Client: The target is an exonuclease from Ruminococcus, possibly just one domain: MHMQGNKIVLDLEFTPIRDPDLQAVARSEILEIGAVKLNEQNAVLEEFQTYVKPQYSRVLPRVTVLTGITEETVATAPSYAEAMANFTDWIGSDCRSRFYTWSNSDQNVILNEADLKEQSLHDMFYTHWVDLQRLHQRMYGFTRQMNLTNALGSMQIYFEGTEHGALADARNTAKILKRLSNLQDVRERIQQSHITYNDSQSHGFTMGLVFKKK

The starting nanobody, numbered sequentially along its chain, is: EVQLVESGGGVVQPGRSLRLSCAASGFPLGFYSMHWVRQAPGKGLEWIGNINVNGDTEYNPSLKSLVTISRDDSTNTLYLQMNSLRAEDTAIYYCARQPRGATSPNPLAVLRSWGKGTLVTVSS

Co-folded model of the target and the binder:
């Protein structure tokens, strides 16, 4: 039978590319990949973390202040090609995985660096990724998107680990994914209850409507 | 590995049509703007046109009525259809990939990955 796809929640840390000629292609190089693999029930199956040695860029002082990553941190790290190969192997190519990030920018960071380096990537990275920041905004009806820390705080979810570490941020993003998935499931079950009139009026749906559970 | 391999070149009589192919590997064509470029003997590079991620095409105005660019995402292949060929269309024809984030008023300035080219000779 076909393998069910896993959920890959990931976060990146990166440093700006300063060379103007290279900036025409990619604006940053990855310094760290952190990811959490979840099953369909949102149970954590496995975690991944790697530093990445930039080819063209230095770790800028403001990046070090924010992330704790130094030139020494990445001096012996795998190259972009090696890190992406290790990440791909960890994800597993024998099942369809779906990617989740706190914003849509992380996919572009990966793909644009691959373009700059003429690096082949597995087709899995060329899929439609889920922007949890936008999903969070839409599900709660906010007019502005929140950063990860504020979103966690507003949901009374405890931030675990050190902020701006890639794996720690991925773990905390996964907590939001679990919360949002549960909210969607509840809404769908309510809407799928037996309704004795036209579903087109469900946009004004209230808990006072009579439902029969399937 | 990112690779582009052109084919379909050869000797063709004036007035005839020819379709060139560019087989891509290591990336999905549909995620990139893809370009055709040619170089006549002793001349510089001449941009022919592109097809973007949405399937919209743009052509060099001097060639617009003579060429059509298309792609088949299922076979990961880019095509150049050329009609009413003339002796001045004799050239090496290249396909090339535009990096996703690259922009420039000069189309040739943004191309990074190139095929080795295929020779088209228009001769009676």
């Amino acid at each position: 039978m076909h393998m069910q796809g896993n959920k890959i929640v990931l976060d990146l840390e990166f440093t700006p590319i300063r060379d103007p000629d290279l900036q025409a292609v990619a604006r940053s190089e990855i310094l760290e990949i952190g990811a959490v693999k979840l099953n369909e029930q949102n149970a954590v199956l496995e975690e991944f973390q790697t530093y990445v040695k930039p080819q063209y860029s230095r770790v800028l002082p403001r990046v070090t202040v924010l992330t704790g990553i130094t030139e020494e941190t990445v001096a012996t790290a795998p190259s972009y090609a090696e890190a992406m190969a290790n990440f791909t192997d960890w994800i597993g190519s024998d099942c369809r995985s779906r990617f989740y990030t706190w914003s849509n920018s992380d996919q572009n960071v990966i793909l644009n660096e691959a373009d700059l380096k003429e690096q082949s990537l597995h087709d899995m990275f060329y899929t439609h990724w889920v922007d949890l920041q936008r999903l969070h905004q839409r599900m709660y009806g906010f007019t502005r998107q929140m950063n990860l820390t504020n979103a966690l705080g507003s949901m009374q979810i405890y931030f675990e680990g050190t902020e701006h570490g890639a794996l720690a941020d991925a773990r905390n993003t996964a907590k939001i994914l679990k919360r949002l998935s549960n909210l969607q499931d509840v809404r769908e079950r309510i809407q799928q209850s037996h309704i004795t009139y036209n579903d087109s009026q469900s946009h004004g749906f209230t808990m006072g409507l009579v439902f029969k559970k399937k | 590995e990112v690779q582009l391999v052109e084919s379909g070149g050869g000797v063709v009589q004036p007035g005839r049509s020819l379709r060139l192919s560019c087989a891509a590997s290591g990336f999905p064509l549909g995620f990139y703007s893809m370009h055709w470029v040619r170089q006549a003997p002793g001349k510089g590079l001449e941009w022919i046109g592109n097809i973007n991620v949405n399937g919209d095409t743009e052509y060099n105005p001097s060639l617009k009525s003579l060429v059509t660019i298309s792609r088949d995402d299922s076979t990961n292949t880019l095509y150049l259809q050329m009609n009413s060929l003339r002796a001045e269309d004799t050239a090496i024809y290249y396909c090339a990939r535009q990096p996703r984030g690259a922009t420039s008023p000069n189309p040739l300035a943004v191309l990074r990955s190139w095929g080795k080219g295929t020779l088209v000779t228009v001769s009676s």

Consultant: Every structure and outcome here comes from computational prediction, not from an assay.

Client: Which way does binding move if we change the binder's Phe27 to Ile and Tyr32 to Gln?

Consultant: Sharply downward, in the prediction. In CDR1, Tyr32 packs against and hydrogen-bonds to target Asp115 and Tyr126, while Phe27 grazes the latter. The mutant has no reliable placement. Glutamine can hydrogen-bond but lacks the ring, which may matter.

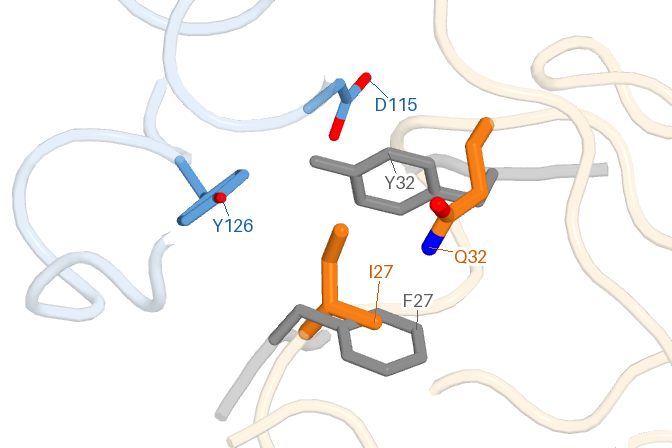
Tyr32 to Gln and Phe27 to Ile beside target Asp115 and Tyr126, with old side chains gray, new ones orange and target residues blue. Throughout, dashed lines are the polar contacts of just the one model drawn; the description keeps to bonds found in a majority of the models.

Client: Are Pro28 to Ile, Ala102 to Trp and Thr103 to Leu bad news?

Consultant: Yes, very bad for predicted binding. Pro28 rests against target Tyr126, and the two CDR3 residues skim target Ala24. No convincing complex emerges, perhaps because proline's rigidity is lost or the bulkier residues fit poorly.

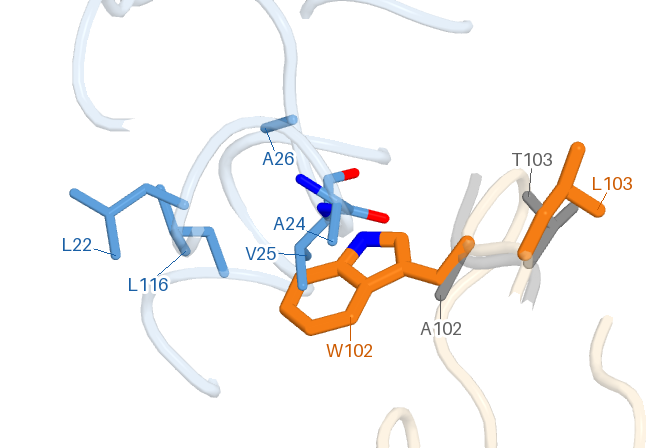
Ala102 to Trp and Thr103 to Leu, overlaid on the earlier pose near target Ala24 and Val25.

Client: With Gly26 to Leu and Tyr32 to Val, do we lose affinity?

Consultant: Yes, predicted affinity falls steeply, and the pose becomes uncertain. Gly26's backbone hydrogen-bonds to target Ser120, an arrangement leucine might strain. Valine also lacks Tyr32's reach and hydroxyl.

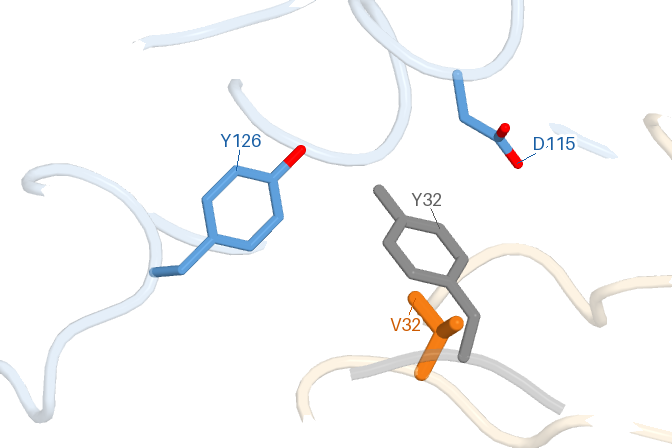
Tyr32 to Val beside target Asp115 and Tyr126.

Client: Are Phe31 to Tyr, Tyr32 to Arg and Arg100 to Pro worth making?

Consultant: Probably not; binding is predicted to fall greatly. Phe31 and Tyr32 lean on target Tyr126. Arg100 packs against target Leu111 and hydrogen-bonds to target Asn108 and, through its backbone, Asp115. The mutant cannot be placed confidently; proline's inability to donate hydrogen bonds may contribute.

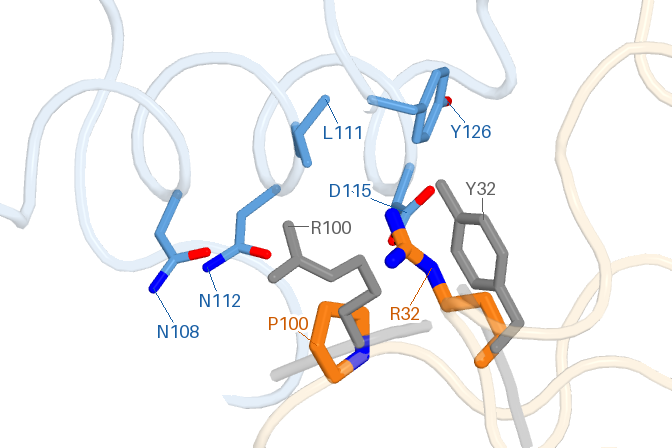
Arg100 to Pro and Tyr32 to Arg among target Asn108, Leu111, Asp115 and Tyr126.

Client: What direction does binding take with Tyr32 to Asn and Arg97 to Lys?

Consultant: Downward: predicted binding deteriorates. Lysine preserves Arg97's salt bridge from CDR3 to target Asp115, and Asn32 still hydrogen-bonds there. However, the ring's packing and the bond to target Tyr126 disappear, suggesting that polar contact with the aspartate is not enough.

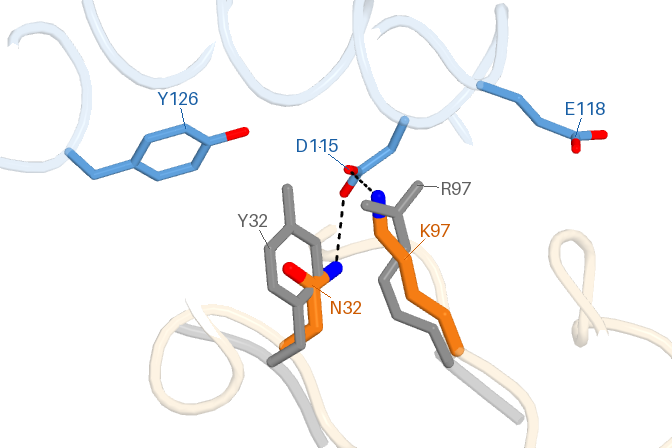
Tyr32 to Asn and Arg97 to Lys near target Asp115, Glu118 and Tyr126.

Client: Would Phe31 to Leu with Ser113 to Tyr hurt binding?

Consultant: Yes, badly, according to the prediction. Phe31 lies against target Tyr126, and Ser113, in CDR3, hydrogen-bonds to target Glu118. Without a trustworthy mutant pose, lost aromatic packing and crowding by the new tyrosine are only possibilities.

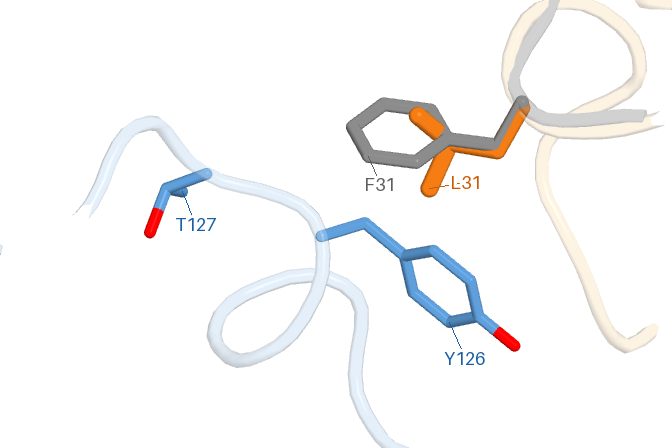
Phe31 to Leu, overlaid on the earlier pose beside target Tyr126 and Thr127.

Client: Do Phe27 to Lys and Pro99 to Tyr cost affinity?

Consultant: Yes, a large loss is expected, with no dependable pose. Pro99 nestles against target Val25 and Asp115, where tyrosine may not fit. Phe27 hardly meets the target, but a charge there could unsettle CDR1.

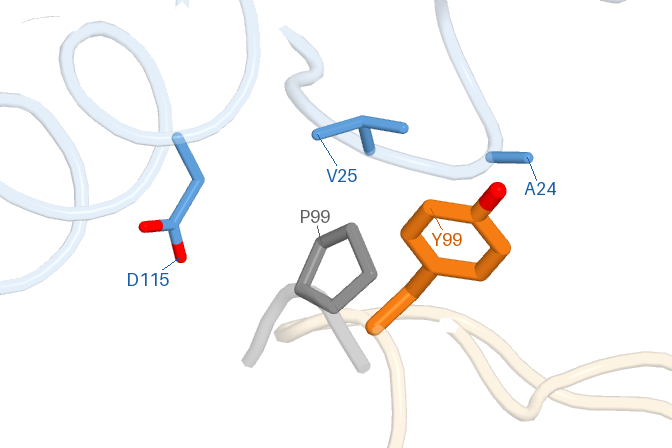
Pro99 to Tyr near target Ala24, Val25 and Asp115.

Client: How about Pro28 to Leu with Arg112 to Leu? Worth it?

Consultant: Probably not; predicted binding is far weaker. Pro28 contacts target Tyr126, and CDR3's Arg112 hydrogen-bonds to the backbone of target Leu116. A leucine side chain cannot make that bond, though the mutant's placement is too uncertain to show the cause.

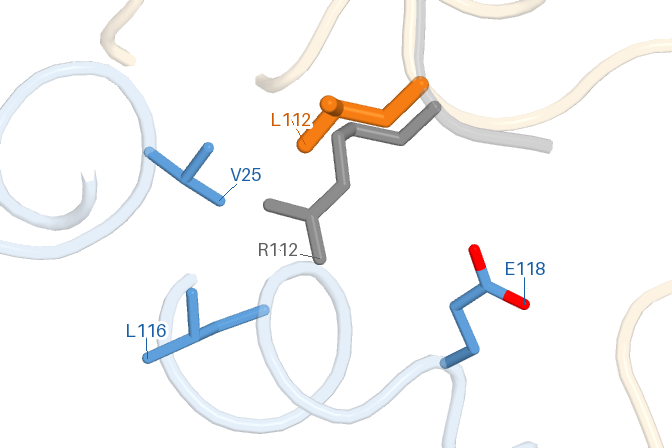
Arg112 to Leu near target Val25, Leu116 and Glu118.

Client: Where does binding go with Gly101 to Leu and Ser113 to Leu?

Consultant: Upward: predicted binding improves, and this becomes the working design. Gly101 only brushes the target, whereas Leu101 packs against its Val25, Ala26, Arg27 and Asn112. That added nonpolar surface plausibly outweighs losing Ser113's bond to target Glu118. Arg100 also trades its backbone bond to target Asp115 for a bond to target Asn112.

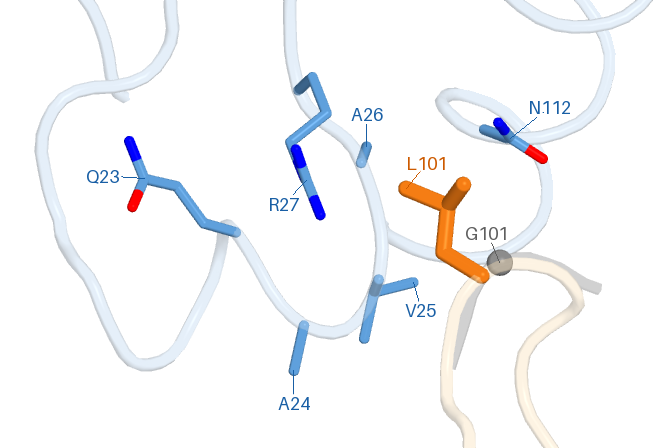
Gly101 to Leu among target Val25, Ala26, Arg27 and Asn112.

Client: Is Asn106 to Asp with Leu113 to Ser bad news?

Consultant: Neither good nor bad for predicted binding, so the working design stays. Serine regains its bond to target Glu118, and Arg100's backbone bond returns, without evident net benefit. Binder position 106 makes no lasting contact either way.

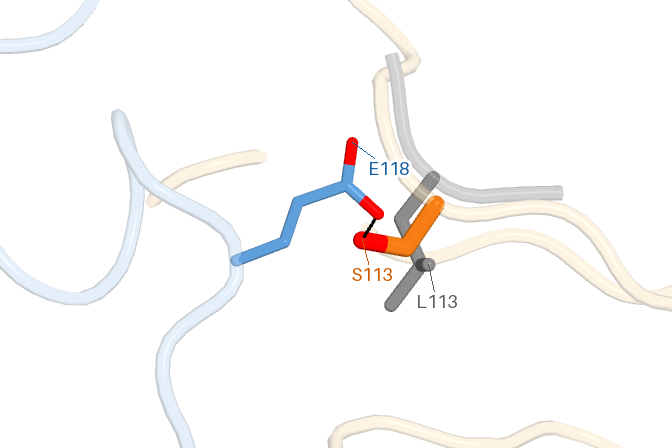
Leu113 to Ser beside target Glu118.

Client: If we make Tyr32 to Trp, Leu101 to Ile and Ala102 to Leu, does affinity drop?

Consultant: Yes, modelled affinity drops heavily. Trp32 packs against target Asp115 and Tyr126 but loses tyrosine's hydrogen bond to the aspartate. Ile101 gives up target Val25 and Asn112, and Leu102 finds no stable partner. Side-chain shape and hydrogen bonding seem to matter beyond hydrophobicity.

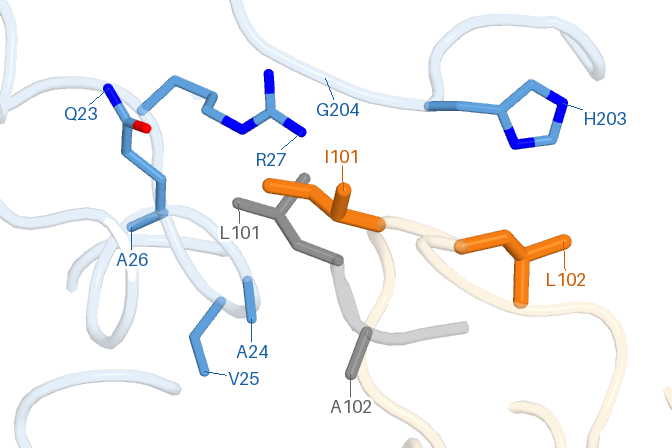
Leu101 to Ile and Ala102 to Leu near target Ala24, Val25, Ala26 and Arg27.

Client: Is Gly30 to Arg with Leu113 to Ser worthwhile?

Consultant: Probably, yes. A binding gain is predicted, and both enter the working design. Ser113 bonds to target Glu118 again, Arg100 recovers its backbone bond, and Phe31 reaches target Thr127. Arg30, like the glycine, has no consistent contact. Since the earlier mutant restoring serine shows no gain, arginine may help indirectly by shaping CDR1.

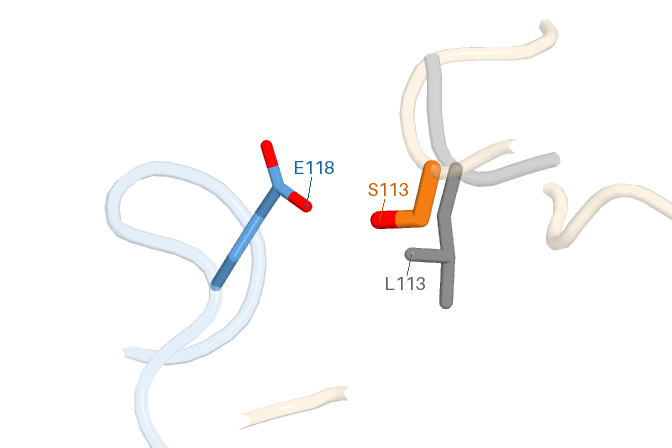
Leu113 to Ser with target Glu118.

Client: Which way do Gly26 to Asn and Pro28 to Met shift binding?

Consultant: Far downward, as modelled. Met28 contacts target Asp123 in place of Tyr126, Asn26 only grazes target Ser120, and the binder's framework Val2 leaves target Glu118. Glycine and proline may maintain a loop shape that these replacements disturb.

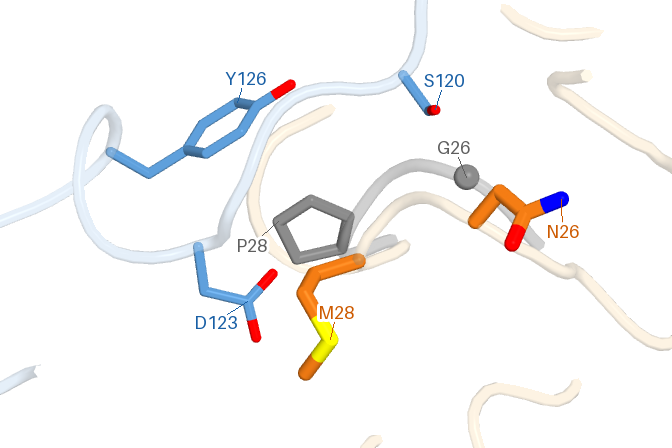
Pro28 to Met and Gly26 to Asn near target Ser120, Asp123 and Tyr126.

Client: Are Pro99 to Met and Leu101 to Trp bad for binding?

Consultant: Yes, the predicted loss is large. Met99 keeps target Val25 but leaves Asp115, and Arg100 loses its backbone bond there. Trp101 abandons the target's Val25 to Arg27 stretch for Asn108 and Asn112. The larger side chains apparently rearrange CDR3.

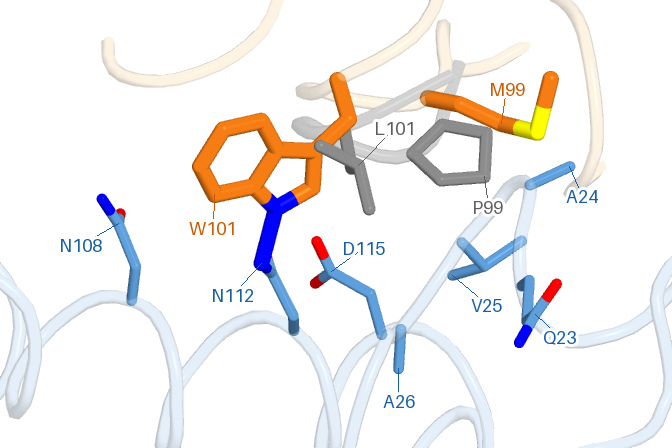
Leu101 to Trp and Pro99 to Met among target Val25, Asn108, Asn112 and Asp115.

Client: Do we lose affinity with Ser33 to Pro, Ala102 to Gly and Thr103 to Tyr?

Consultant: Yes, computed affinity falls. Binder positions 33 and 103 still lack stable contacts, 102 still skims target Ala24, and Gly26 even gains a backbone bond to target Ser120. The contacts don't explain this loss.

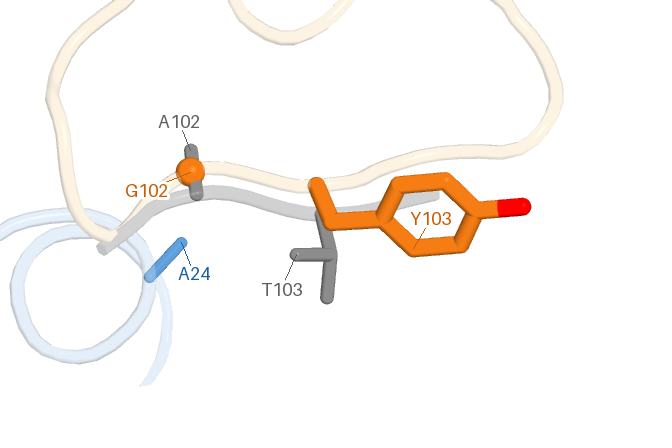
Ala102 to Gly and Thr103 to Tyr near target Ala24.

Client: Is it worth combining Gln98 to Arg, Leu101 to Gly and Thr103 to Ser?

Consultant: Probably not; much weaker binding is expected. Glycine removes Leu101's packing against target Val25, Ala26 and Arg27, and Phe31 loses target Thr127. Neither of the other positions engages the target consistently, so the missing leucine is the likeliest cause.

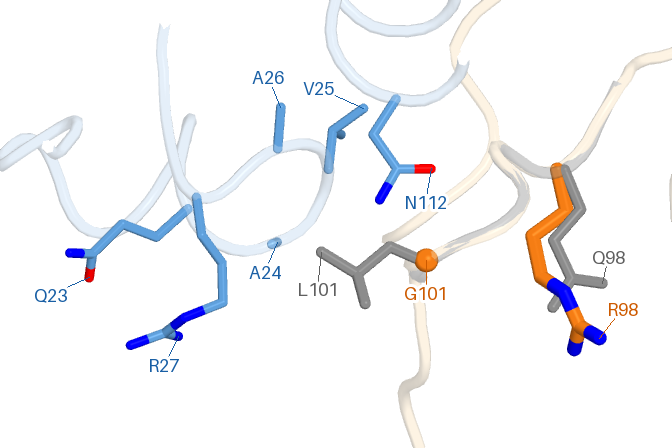
Leu101 to Gly and Gln98 to Arg near target Val25, Ala26 and Arg27.

Client: How does binding respond to Gly26 to Leu with Tyr32 to Leu?

Consultant: It is predicted to deteriorate sharply, leaving no credible pose. Gly26 lightly touches target Ser120 and Leu121, where leucine might intrude. Leu32 is nonpolar and cannot supply tyrosine's side-chain hydrogen bonding near target Asp115 and Tyr126.

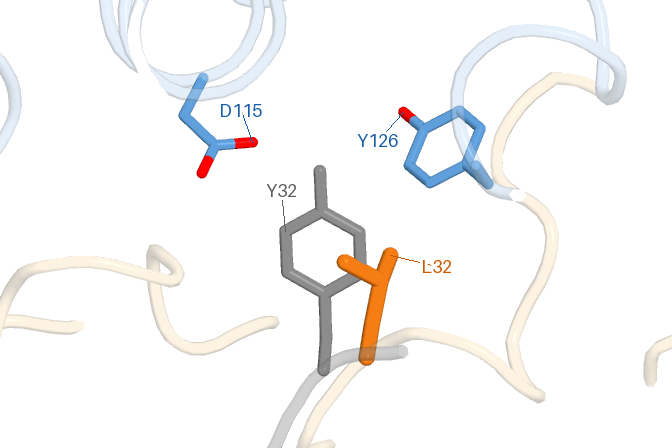
Tyr32 to Leu beside target Asp115 and Tyr126.

Client: Are Thr103 to Ser, Asn106 to Asp and Val110 to Ala bad news?

Consultant: No, good news for predicted binding, and all three join the working design. None of these CDR3 positions holds a target contact before or after, so the contacts leave the gain unexplained.

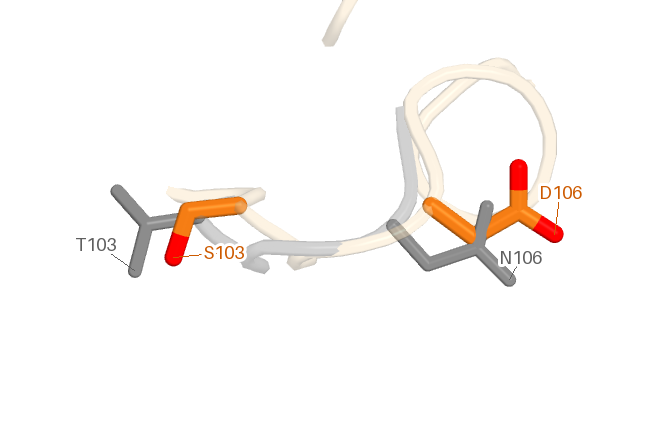
Thr103 to Ser and Asn106 to Asp, with no target residue close enough to draw.

Client: Which design comes out best overall?

Consultant: The one carrying Gly30 to Arg, Gly101 to Leu, Thr103 to Ser, Asn106 to Asp and Val110 to Ala. Its interface is confidently modelled, and its predicted binding is far better than the start's: EVQLVESGGGVVQPGRSLRLSCAASGFPLRFYSMHWVRQAPGKGLEWIGNINVNGDTEYNPSLKSLVTISRDDSTNTLYLQMNSLRAEDTAIYYCARQPRLASSPDPLAALRSWGKGTLVTVSS

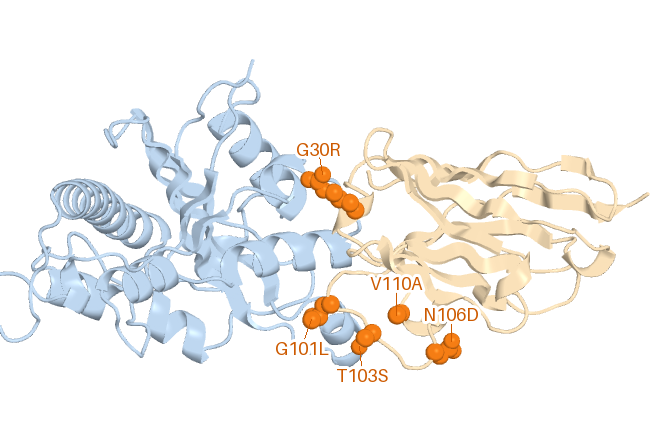
The final complex, with the target pale blue, the binder pale orange and side chains differing from the start as orange spheres.

Client: So what does this target want from a binder?

Consultant: The predictions favor surrounding target Asp115 with a positive charge at binder position 97, compact Pro99, the backbone of Arg100, and Tyr32's ring and hydroxyl. Pro28, Phe31 and Tyr32 gather around target Tyr126, while a medium-sized nonpolar side chain, Leu101, covers target Val25 and Arg27. Arg100 adds hydrogen bonds to target Asn108 and Asn112, and flexible Gly26 bonds to the backbone of target Leu121. Ser113's bond to target Glu118 appears more dispensable.

They disfavor replacing Tyr32, Gly26, Pro28 or Pro99, and exchanging Leu101 for glycine, isoleucine or tryptophan. Every mutant combines substitutions, so these preferences for individual positions remain inferences.